# Mutating a minibinder against a Vibrio acyltransferase

Target, a Vibrio acyltransferase (possibly one domain of it): MSKIKHLSELPHRILVVLSQIFPNNATGCKLRGFVYKYKLKSAGKNLQIATGVIIDNPKNLIVGDNVYIGHNSWINAIGEGIEFGDEVMLGPSVHIVSNNHGYDYERKSSRFAPGCSKKICIGSGVWVGSGAFIGNGVQVGVGSTIGANSTVVKSLPEACVAVGSPAKVIKHHEK

Starting minibinder: MDEEYEDIEDVFEILREMLDEQGMSDELREELEEAYDEFKETGDVEAGFDFLTSYIARIALALQ

A model of the two together, with the target as the first chain:
């Protein structure tokens, strides 16, 4: 555990709010990355976070080196959490949530039904297209591409291209 | 090599780039460089981090 994580005097949430003022360019995204880095469970070098990003439960989020999180994305690492490999790139408005609500059959309701959490893993080199959703327990293999506005609710193999709602593999990357 | 030390050094460079991009005052740049010189001389990671978090907040407010 880094000593820096418990030496900060400035409330992290204030820094996050202020960091939204920085422009949505390389320097601004790197500064937001620094603001978040020491509150994540673990973060590599060169984390870049665009404006409008919301990270809930950051203590359960692991990111590798050279990760980019695009504008207005929502990452909720609730429960078992979320891990990104190196060079993961999220487009704008990507939503990743490591939880599901259950269903109360007697009430025909999910509102208070207990849920479960299964860890989400996004392999190194994965590109998640704008507006995609990645759900509870999904494992995305190294080097895969997820098309814009896709809904990924089942794990994907490595080096694939998946699109649609629900997302399906339409091809594999070849040399 | 100390990864935290390198992180702090990287942020000083990022802030130099931000100041240039935004045309920020010479006074803000002088303050940054004085802090960097002190950080290089002392190697004090805690002081470096504390300065940078406060400075980041100040720069953000100055951009308003």
């Amino acid at each position: 555990m880094s000593k820096i994580k418990h030496l900060s005097e400035l409330p992290h949430r204030i820094l996050v709010v202020l960091s939204q003022i920085f422009p949505n360019n390389a320097t601004g995204c790197k500064l937001r990355g620094f603001v978040y880095k020491y509150k994540l469970k673990s973060a590599g070098k060169n984390l870049q976070i665009a404006t409008g990003v919301i990270i809930d439960n950051p203590k359960n989020l692991i990111v590798g080196d050279n990760v980019y999180i695009g504008h207005n994305s929502w990452i909720n690492a609730i429960g078992e959490g979320i891990e990104f490999g190196d060079e993961v790139m999220l487009g704008p408005s990507v939503h990743i949530v490591s939880n599901n609500h259950g269903y109360d059959y007697e009430r025909k309701s999910s509102r208070f039904a207990p849920g479960c959490s299964k860890k989400i893993c996004i392999g190194s080199g994965v590109w998640v297209g704008s507006g995609a959703f990645i759900g509870n327990g999904v494992q995305v293999g190294v080097g895969s591409t997820i098309g814009a506005n896709s809904t990924v609710v089942k794990s994907l193999p490595e080096a694939c291209v998946a699109v649609g709602s629900p997302a399906k593999v339409i091809k594999h990357h070849e040399k | 090599m100390d990864e935290e030390y390198e992180d702090i050094e990287d942020v000083f460079e990022i802030l130099r780039e931000m100041l240039d991009e935004q045309g920020m005052s010479d006074e803000l740049r002088e303050e940054l460089e004085e802090a960097y010189d002190e950080f290089k001389e002392t190697g004090d990671v805690e002081a470096g981090f504390d300065f940078l978090t406060s400075y980041i907040a100040r720069i953000a407010l100055a951009l308003q």

Every structure and binding effect here is computed rather than measured, so read each as a prediction.

## Step 1: D7W

Q: Binder D7, in helix 1, forms salt bridges with target K37 and K45 and a hydrogen bond to target Y38. Going by the predictions, is D7W something I'd regret ordering?

A: Probably; predicted binding gets far worse, and the variant has no reliable docking position. Tryptophan is bulky and uncharged, so it likely cannot replace an acid between two lysines. The starting design remains the current lead.

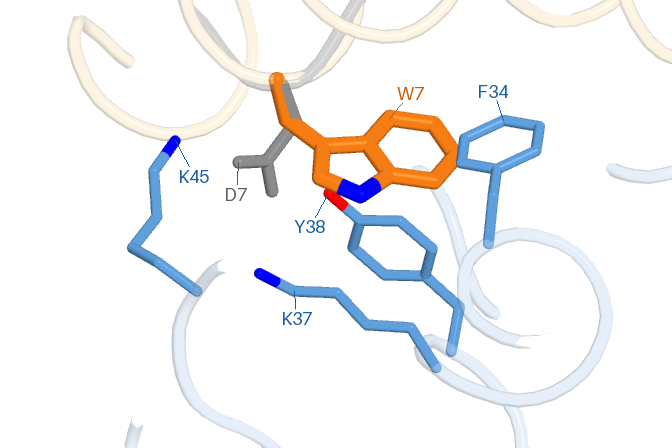
D7W overlaid on the earlier pose near target F34, K37, Y38 and K45, with the old side chain gray, the new one orange and target residues blue. Here and below, any dashes link polar atoms that lie close in one sampled model; the description keeps to bonds found in a majority of the models.

## Step 2: M18F+T53M+L63M

Q: Binder M18 rests on target F22, P23, T27 and L31. In helix 3, binder T53 meets target L15, and binder L63 meets target F22. Could you assess whether M18F+T53M+L63M makes a better or worse predicted binder?

A: A better one, and it becomes the current lead. F18 keeps the same partners, M53 adds target F34 and V35, and M63 adds target I21. Fuller coverage of this greasy surface probably helps, though no single mutation can take the credit.

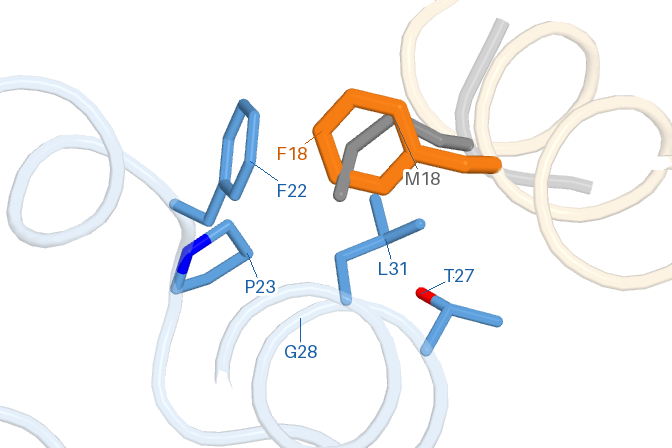
M18F beside target F22, P23, T27, G28 and L31.

## Step 3: F49L+A60G+L61S

Q: Along helix 3, binder F49 touches target I4, L7, F34 and Y38, binder A60 touches target L18 and F22, and binder L61 touches target L18. For modelled binding, is F49L+A60G+L61S an upgrade or a downgrade?

A: A large downgrade. L49 retains only target F34 and Y38, while G60 and S61 merely graze the surface. All three side chains shrink, plausibly thinning the hydrophobic contact, and glycine may also loosen the helix.

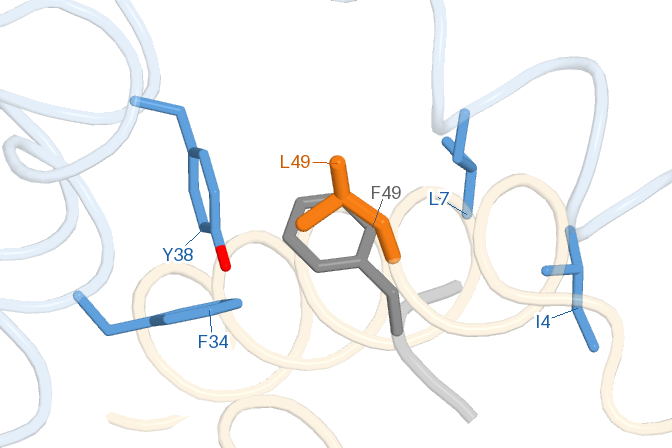
F49L with target I4, L7, F34 and Y38.

## Step 4: E21P+L52F+I56Q

Q: Binder E21 hydrogen-bonds to target N25 and T27. Binder L52 and I56 both lean on target F34, with I56 also reaching target F22 and V35. Is E21P+L52F+I56Q predicted to be a stronger binder?

A: No, a far weaker one, with no dependable bound structure. Proline could disrupt helix 1, glutamine puts a polar group against hydrophobic residues, and phenylalanine may crowd its neighbors. Any of these could contribute.

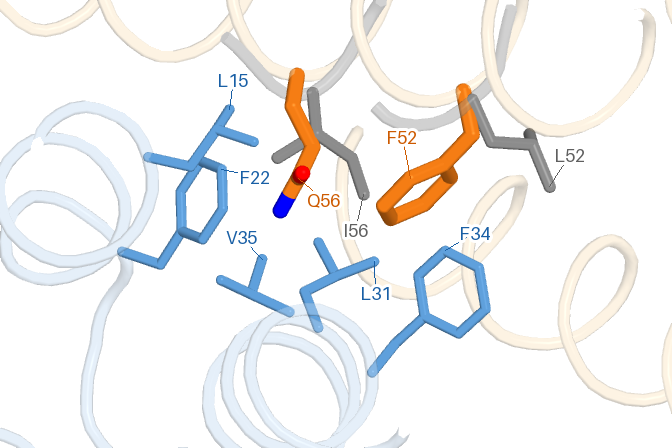
I56Q and L52F overlaid on the earlier pose near target L15, F22, L31, F34 and V35.

## Step 5: I14T

Q: Binder I14, midway along helix 1, sits against target T27, K30 and L31. Would the predictions make me regret ordering I14T?

A: Not really; modelled binding is about the same. Threonine keeps those partners, perhaps because it branches like isoleucine and the patch is partly polar. Elsewhere, binder I8 gains target F34, while a few contacts lapse, including the hydrogen bond from binder D7 to target Y38. The current lead keeps I14.

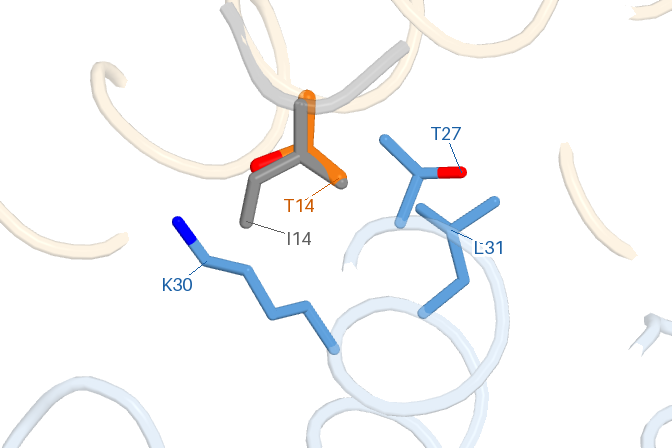
I14T next to target T27, K30 and L31.

## Step 6: D7S+V11F+A60E

Q: Binder D7 pairs with target K37 and K45, binder V11 contacts target F34, and binder A60 faces target L18 and F22. Does D7S+V11F+A60E give a better or worse binder in the model?

A: A much worse one, whose placement on the target is uncertain. As in step 1, removing the acid sacrifices its salt bridges. A large ring at 11 and a charge against the hydrophobic patch at 60 may add to the damage.

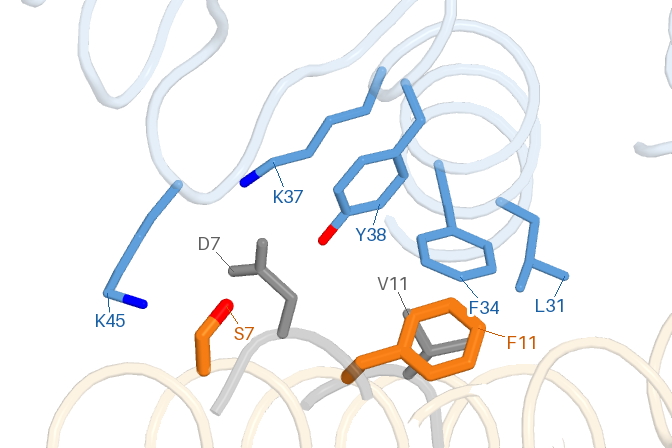
D7S and V11F overlaid on the earlier pose near target L31, F34, K37, Y38 and K45.

## Step 7: Q64A

Q: Binder Q64, the last residue of the chain, lies against target I21. Is Q64A a predicted upgrade or downgrade?

A: An upgrade, and it joins the current lead. A64 only brushes target I21, while distant binder I8 picks up target F34. The contacts don't clearly explain the gain, although alanine's preference for helices might steady the end of helix 3.

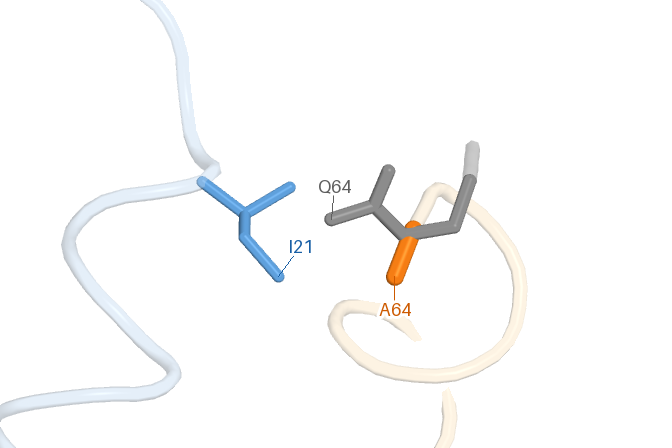
Q64A beside target I21.

## Step 8: E3Y+E21F+I59V

Q: Binder E3 grazes target K45, binder E21 hydrogen-bonds to target N25 and T27, and binder I59 grazes target F22. Is E3Y+E21F+I59V expected to bind more strongly?

A: No, more weakly. Y3 meets target F34 and K37 and hydrogen-bonds to the F34 backbone, and V59 changes little. But F21 loses the glutamate's hydrogen bonds, and binder D7 loses its salt bridge to target K37. Those polar losses probably outweigh the new packing.

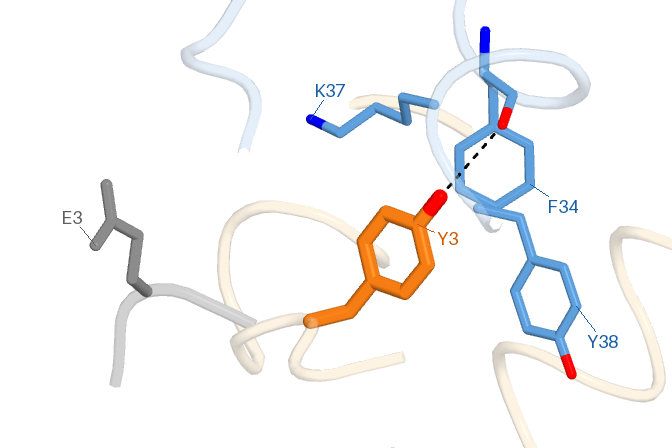
E3Y near target F34, K37 and Y38, with the old binder overlaid on the new pose.

## Step 9: E6Y+F18V+S54W

Q: Binder E6 forms a salt bridge with target K45, and binder F18 covers target F22, P23, T27 and L31. Binder S54 has no lasting partner. Is E6Y+F18V+S54W an order I'd regret, as far as predicted binding goes?

A: Probably; it comes out far worse. Neither Y6 nor W54 holds a contact, V18 only skims target T27 and L31, and binder E21 lets go of target N25 and T27. Valine seems too short for this spot, and the lost salt bridge may matter too.

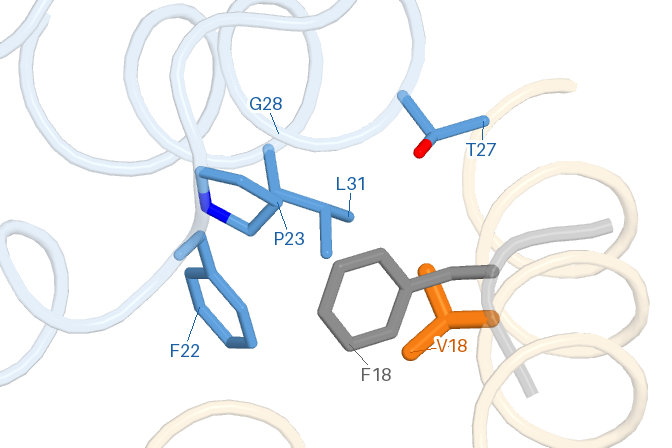
F18V with target F22, P23, T27, G28 and L31.

## Step 10: M1H

Q: Binder M1, at the tip of the chain, makes no consistent target contact. Can you tell me whether M1H makes a better or worse predicted binder?

A: Neither; it stays comparable. Histidine also stays clear of the target, which likely explains the indifference. The current lead keeps M1.

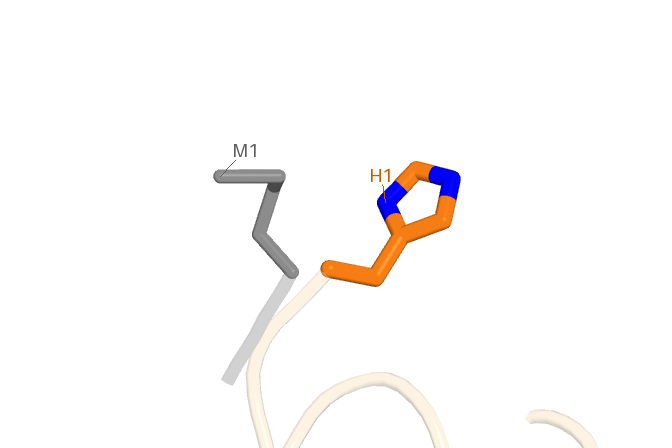
M1H, with no target residue close enough to draw.

## Step 11: A60L

Q: Binder A60, late in helix 3, nestles against target L18 and F22. For computed binding, is A60L an upgrade or a downgrade?

A: A downgrade. Leucine adds target S19 and I21, but binder M53 loses target V35 and binder M63 loses target F22. The larger side chain may prop the helix away from the surface, so extra contacts at one position come at its neighbors' expense.

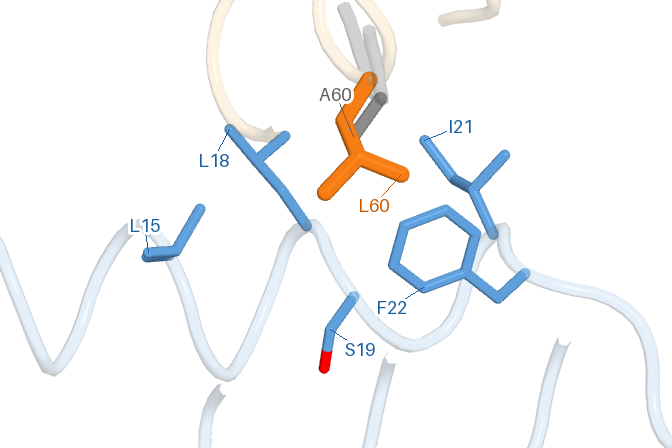
A60L among target L15, L18, S19, I21 and F22.

## Step 12: E6D+F18P+L52F

Q: Binder E6 pairs with target K45, binder F18 spans the patch around target F22 and L31, and binder L52 touches target F34. Is E6D+F18P+L52F a stronger binder in the model?

A: No, it's far weaker. D6 keeps the charge but loses the salt bridge, and P18 has only a glancing contact with target T27. F52 adds target V35, and binder L19 now meets target F22, N25 and T27. Proline probably distorts helix 1 as well as removing the ring.

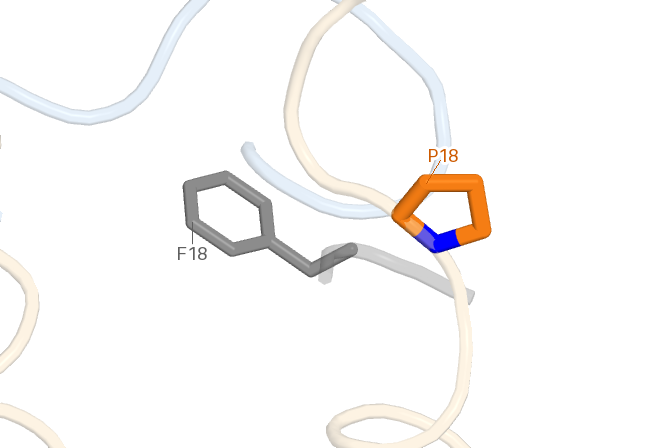
F18P, with the old binder overlaid on the new pose and no target residue close enough to draw.

## Step 13: E34V+D50Y+A57M

Q: Binder E34, in helix 2, has no regular target contact. Binder D50 brushes target S8, and binder A57 brushes target L15 and L18. Would I regret ordering E34V+D50Y+A57M, judging by the model?

A: Probably; predicted binding gets worse. M57 settles onto target L15 and L18, while V34 and Y50 find no stable partner. The contacts offer no clear reason for the decline.

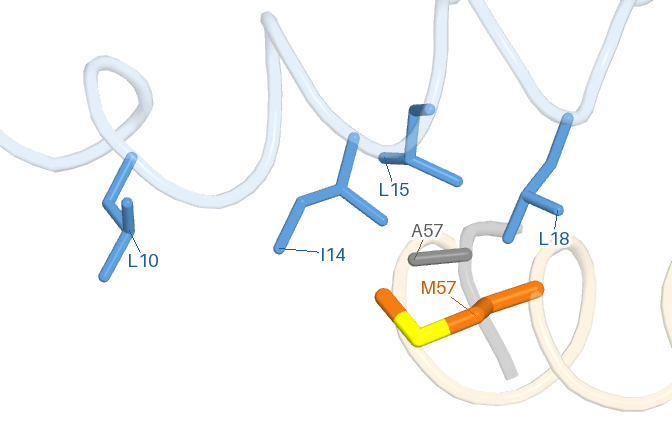
A57M near target L10, I14, L15 and L18.

## Step 14: F18L+F49L+A64L

Q: Binder F18 lies on target F22, P23, T27 and L31, binder F49 on target F34 and Y38, and binder A64 just reaches target I21. Does F18L+F49L+A64L make a better or worse predicted binder?

A: A worse one. L18 and L49 keep their partners and L64 sits more fully on target I21, though binder I8 loses target F34. Leucine may fill position 18 less well than a ring, or the larger final residue may undo step 7; the effects can't be separated.

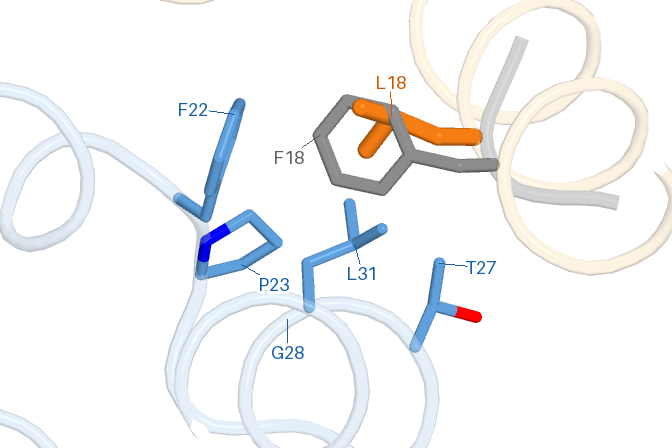
F18L against target F22, P23, T27, G28 and L31.

## Step 15: E4K+F49I+R58K

Q: In the current lead, binder E4 and R58 have no persistent target contacts, and binder F49 touches target F34 and Y38. Is E4K+F49I+R58K an expected upgrade or downgrade for binding?

A: An upgrade, and all three mutations enter the current lead. K4 and I49 both meet target Y38, and K58 meets target I4. Binder D7, S54 and I56 also gain packing against target K37, S8 and L31, respectively. The binder may be reseating more snugly, with the lysines contributing their hydrocarbon stems. Position 49 apparently need not be aromatic.

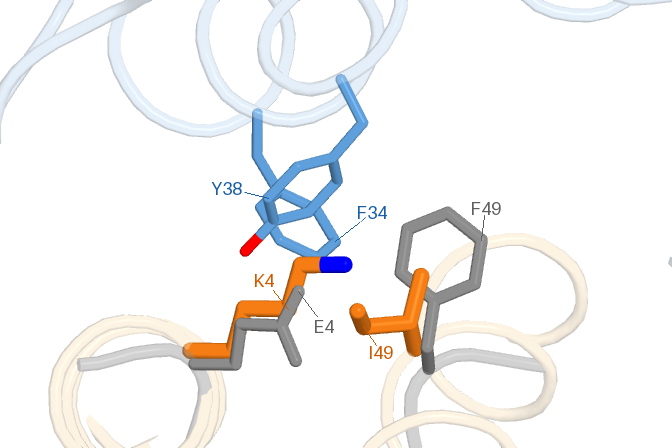
F49I and E4K beside target F34 and Y38.

## Step 16: V11L+L52V+S54F

Q: Binder V11 and L52 both contact target F34. Binder S54 now hydrogen-bonds to the backbone at target I4 and S8 and touches target L7. Is V11L+L52V+S54F predicted to bind more tightly?

A: No, it's a weaker binder. L11 and V52 still reach target F34, but binder I56 no longer does. F54 lies on target L7 and L10 without the hydrogen bonds, so losing serine's small hydroxyl group is one plausible cost.

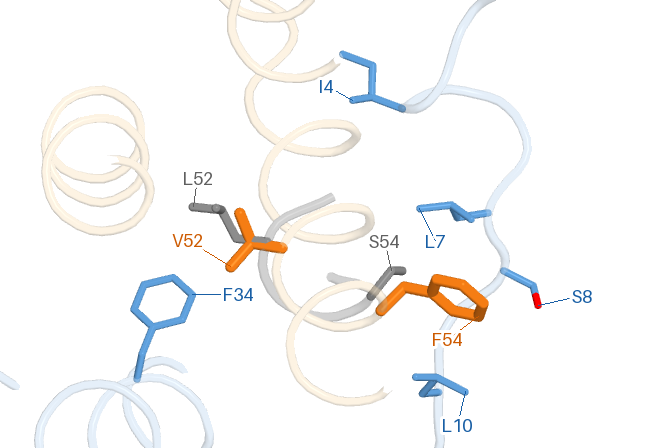
S54F and L52V with target I4, L7, S8, L10 and F34.

## Step 17: E17T

Q: Binder E17, in helix 1, makes slight contact with target T27. On predicted binding, is E17T something I'd regret ordering?

A: Not really; it's about unchanged. Threonine sits more closely on target T27, but that small contact seems to add little. The current lead keeps E17.

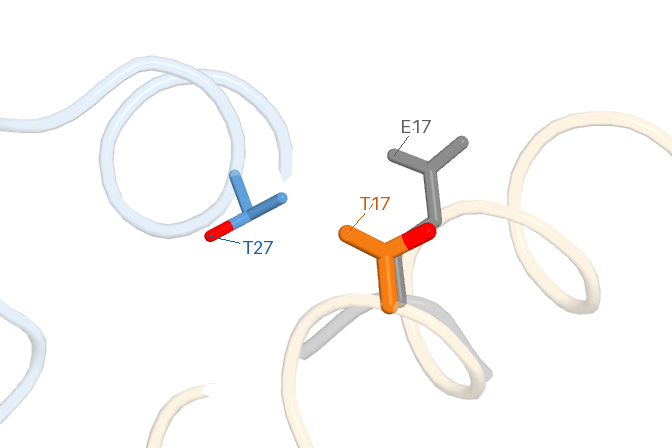
E17T next to target T27.

## What the predictions favor

The best design carries E4K+M18F+F49I+T53M+R58K+L63M+Q64A, from steps 2, 7 and 15. It is predicted to bind far better than the start, with a confidently modelled interface.

Final minibinder: MDEKYEDIEDVFEILREFLDEQGMSDELREELEEAYDEFKETGDVEAGIDFLMSYIAKIALAMA

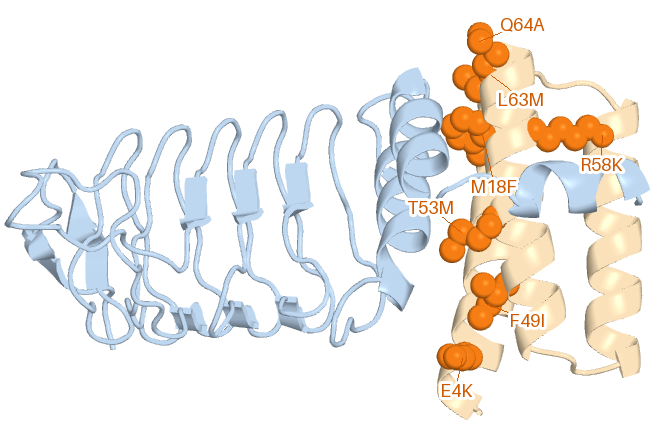
The final complex, with the target pale blue, the binder pale orange and side chains that differ from the start as orange spheres.

The predictions favor hydrophobic side chains from helices 1 and 3 across target L15, L18, I21, F22, L31, F34 and V35. On the binder, that means phenylalanine at 18, flexible methionines at 53 and 63, and aliphatic residues at 11, 52 and 56, with isoleucine at 49 against target Y38. Alanine suits 60 and 64, where single mutations favor it over leucine and glutamine, respectively.

Around that core, the modelled interface relies on polar partners. The best supported is binder D7, facing target K37, Y38 and K45. Binder E6 also reaches target K45, binder E21 bonds to target N25 and T27, and binder S54 fits against target I4 and S8. Changes at those three positions came only in combinations, so their individual value is less certain.

Binder positions 1, 14 and 17 tolerate the substitutions tried. The predictions argue against removing the acid at 7, putting proline in helix 1, shrinking 18, placing polar groups at 56 or 60, or adding bulk simply to gain contacts.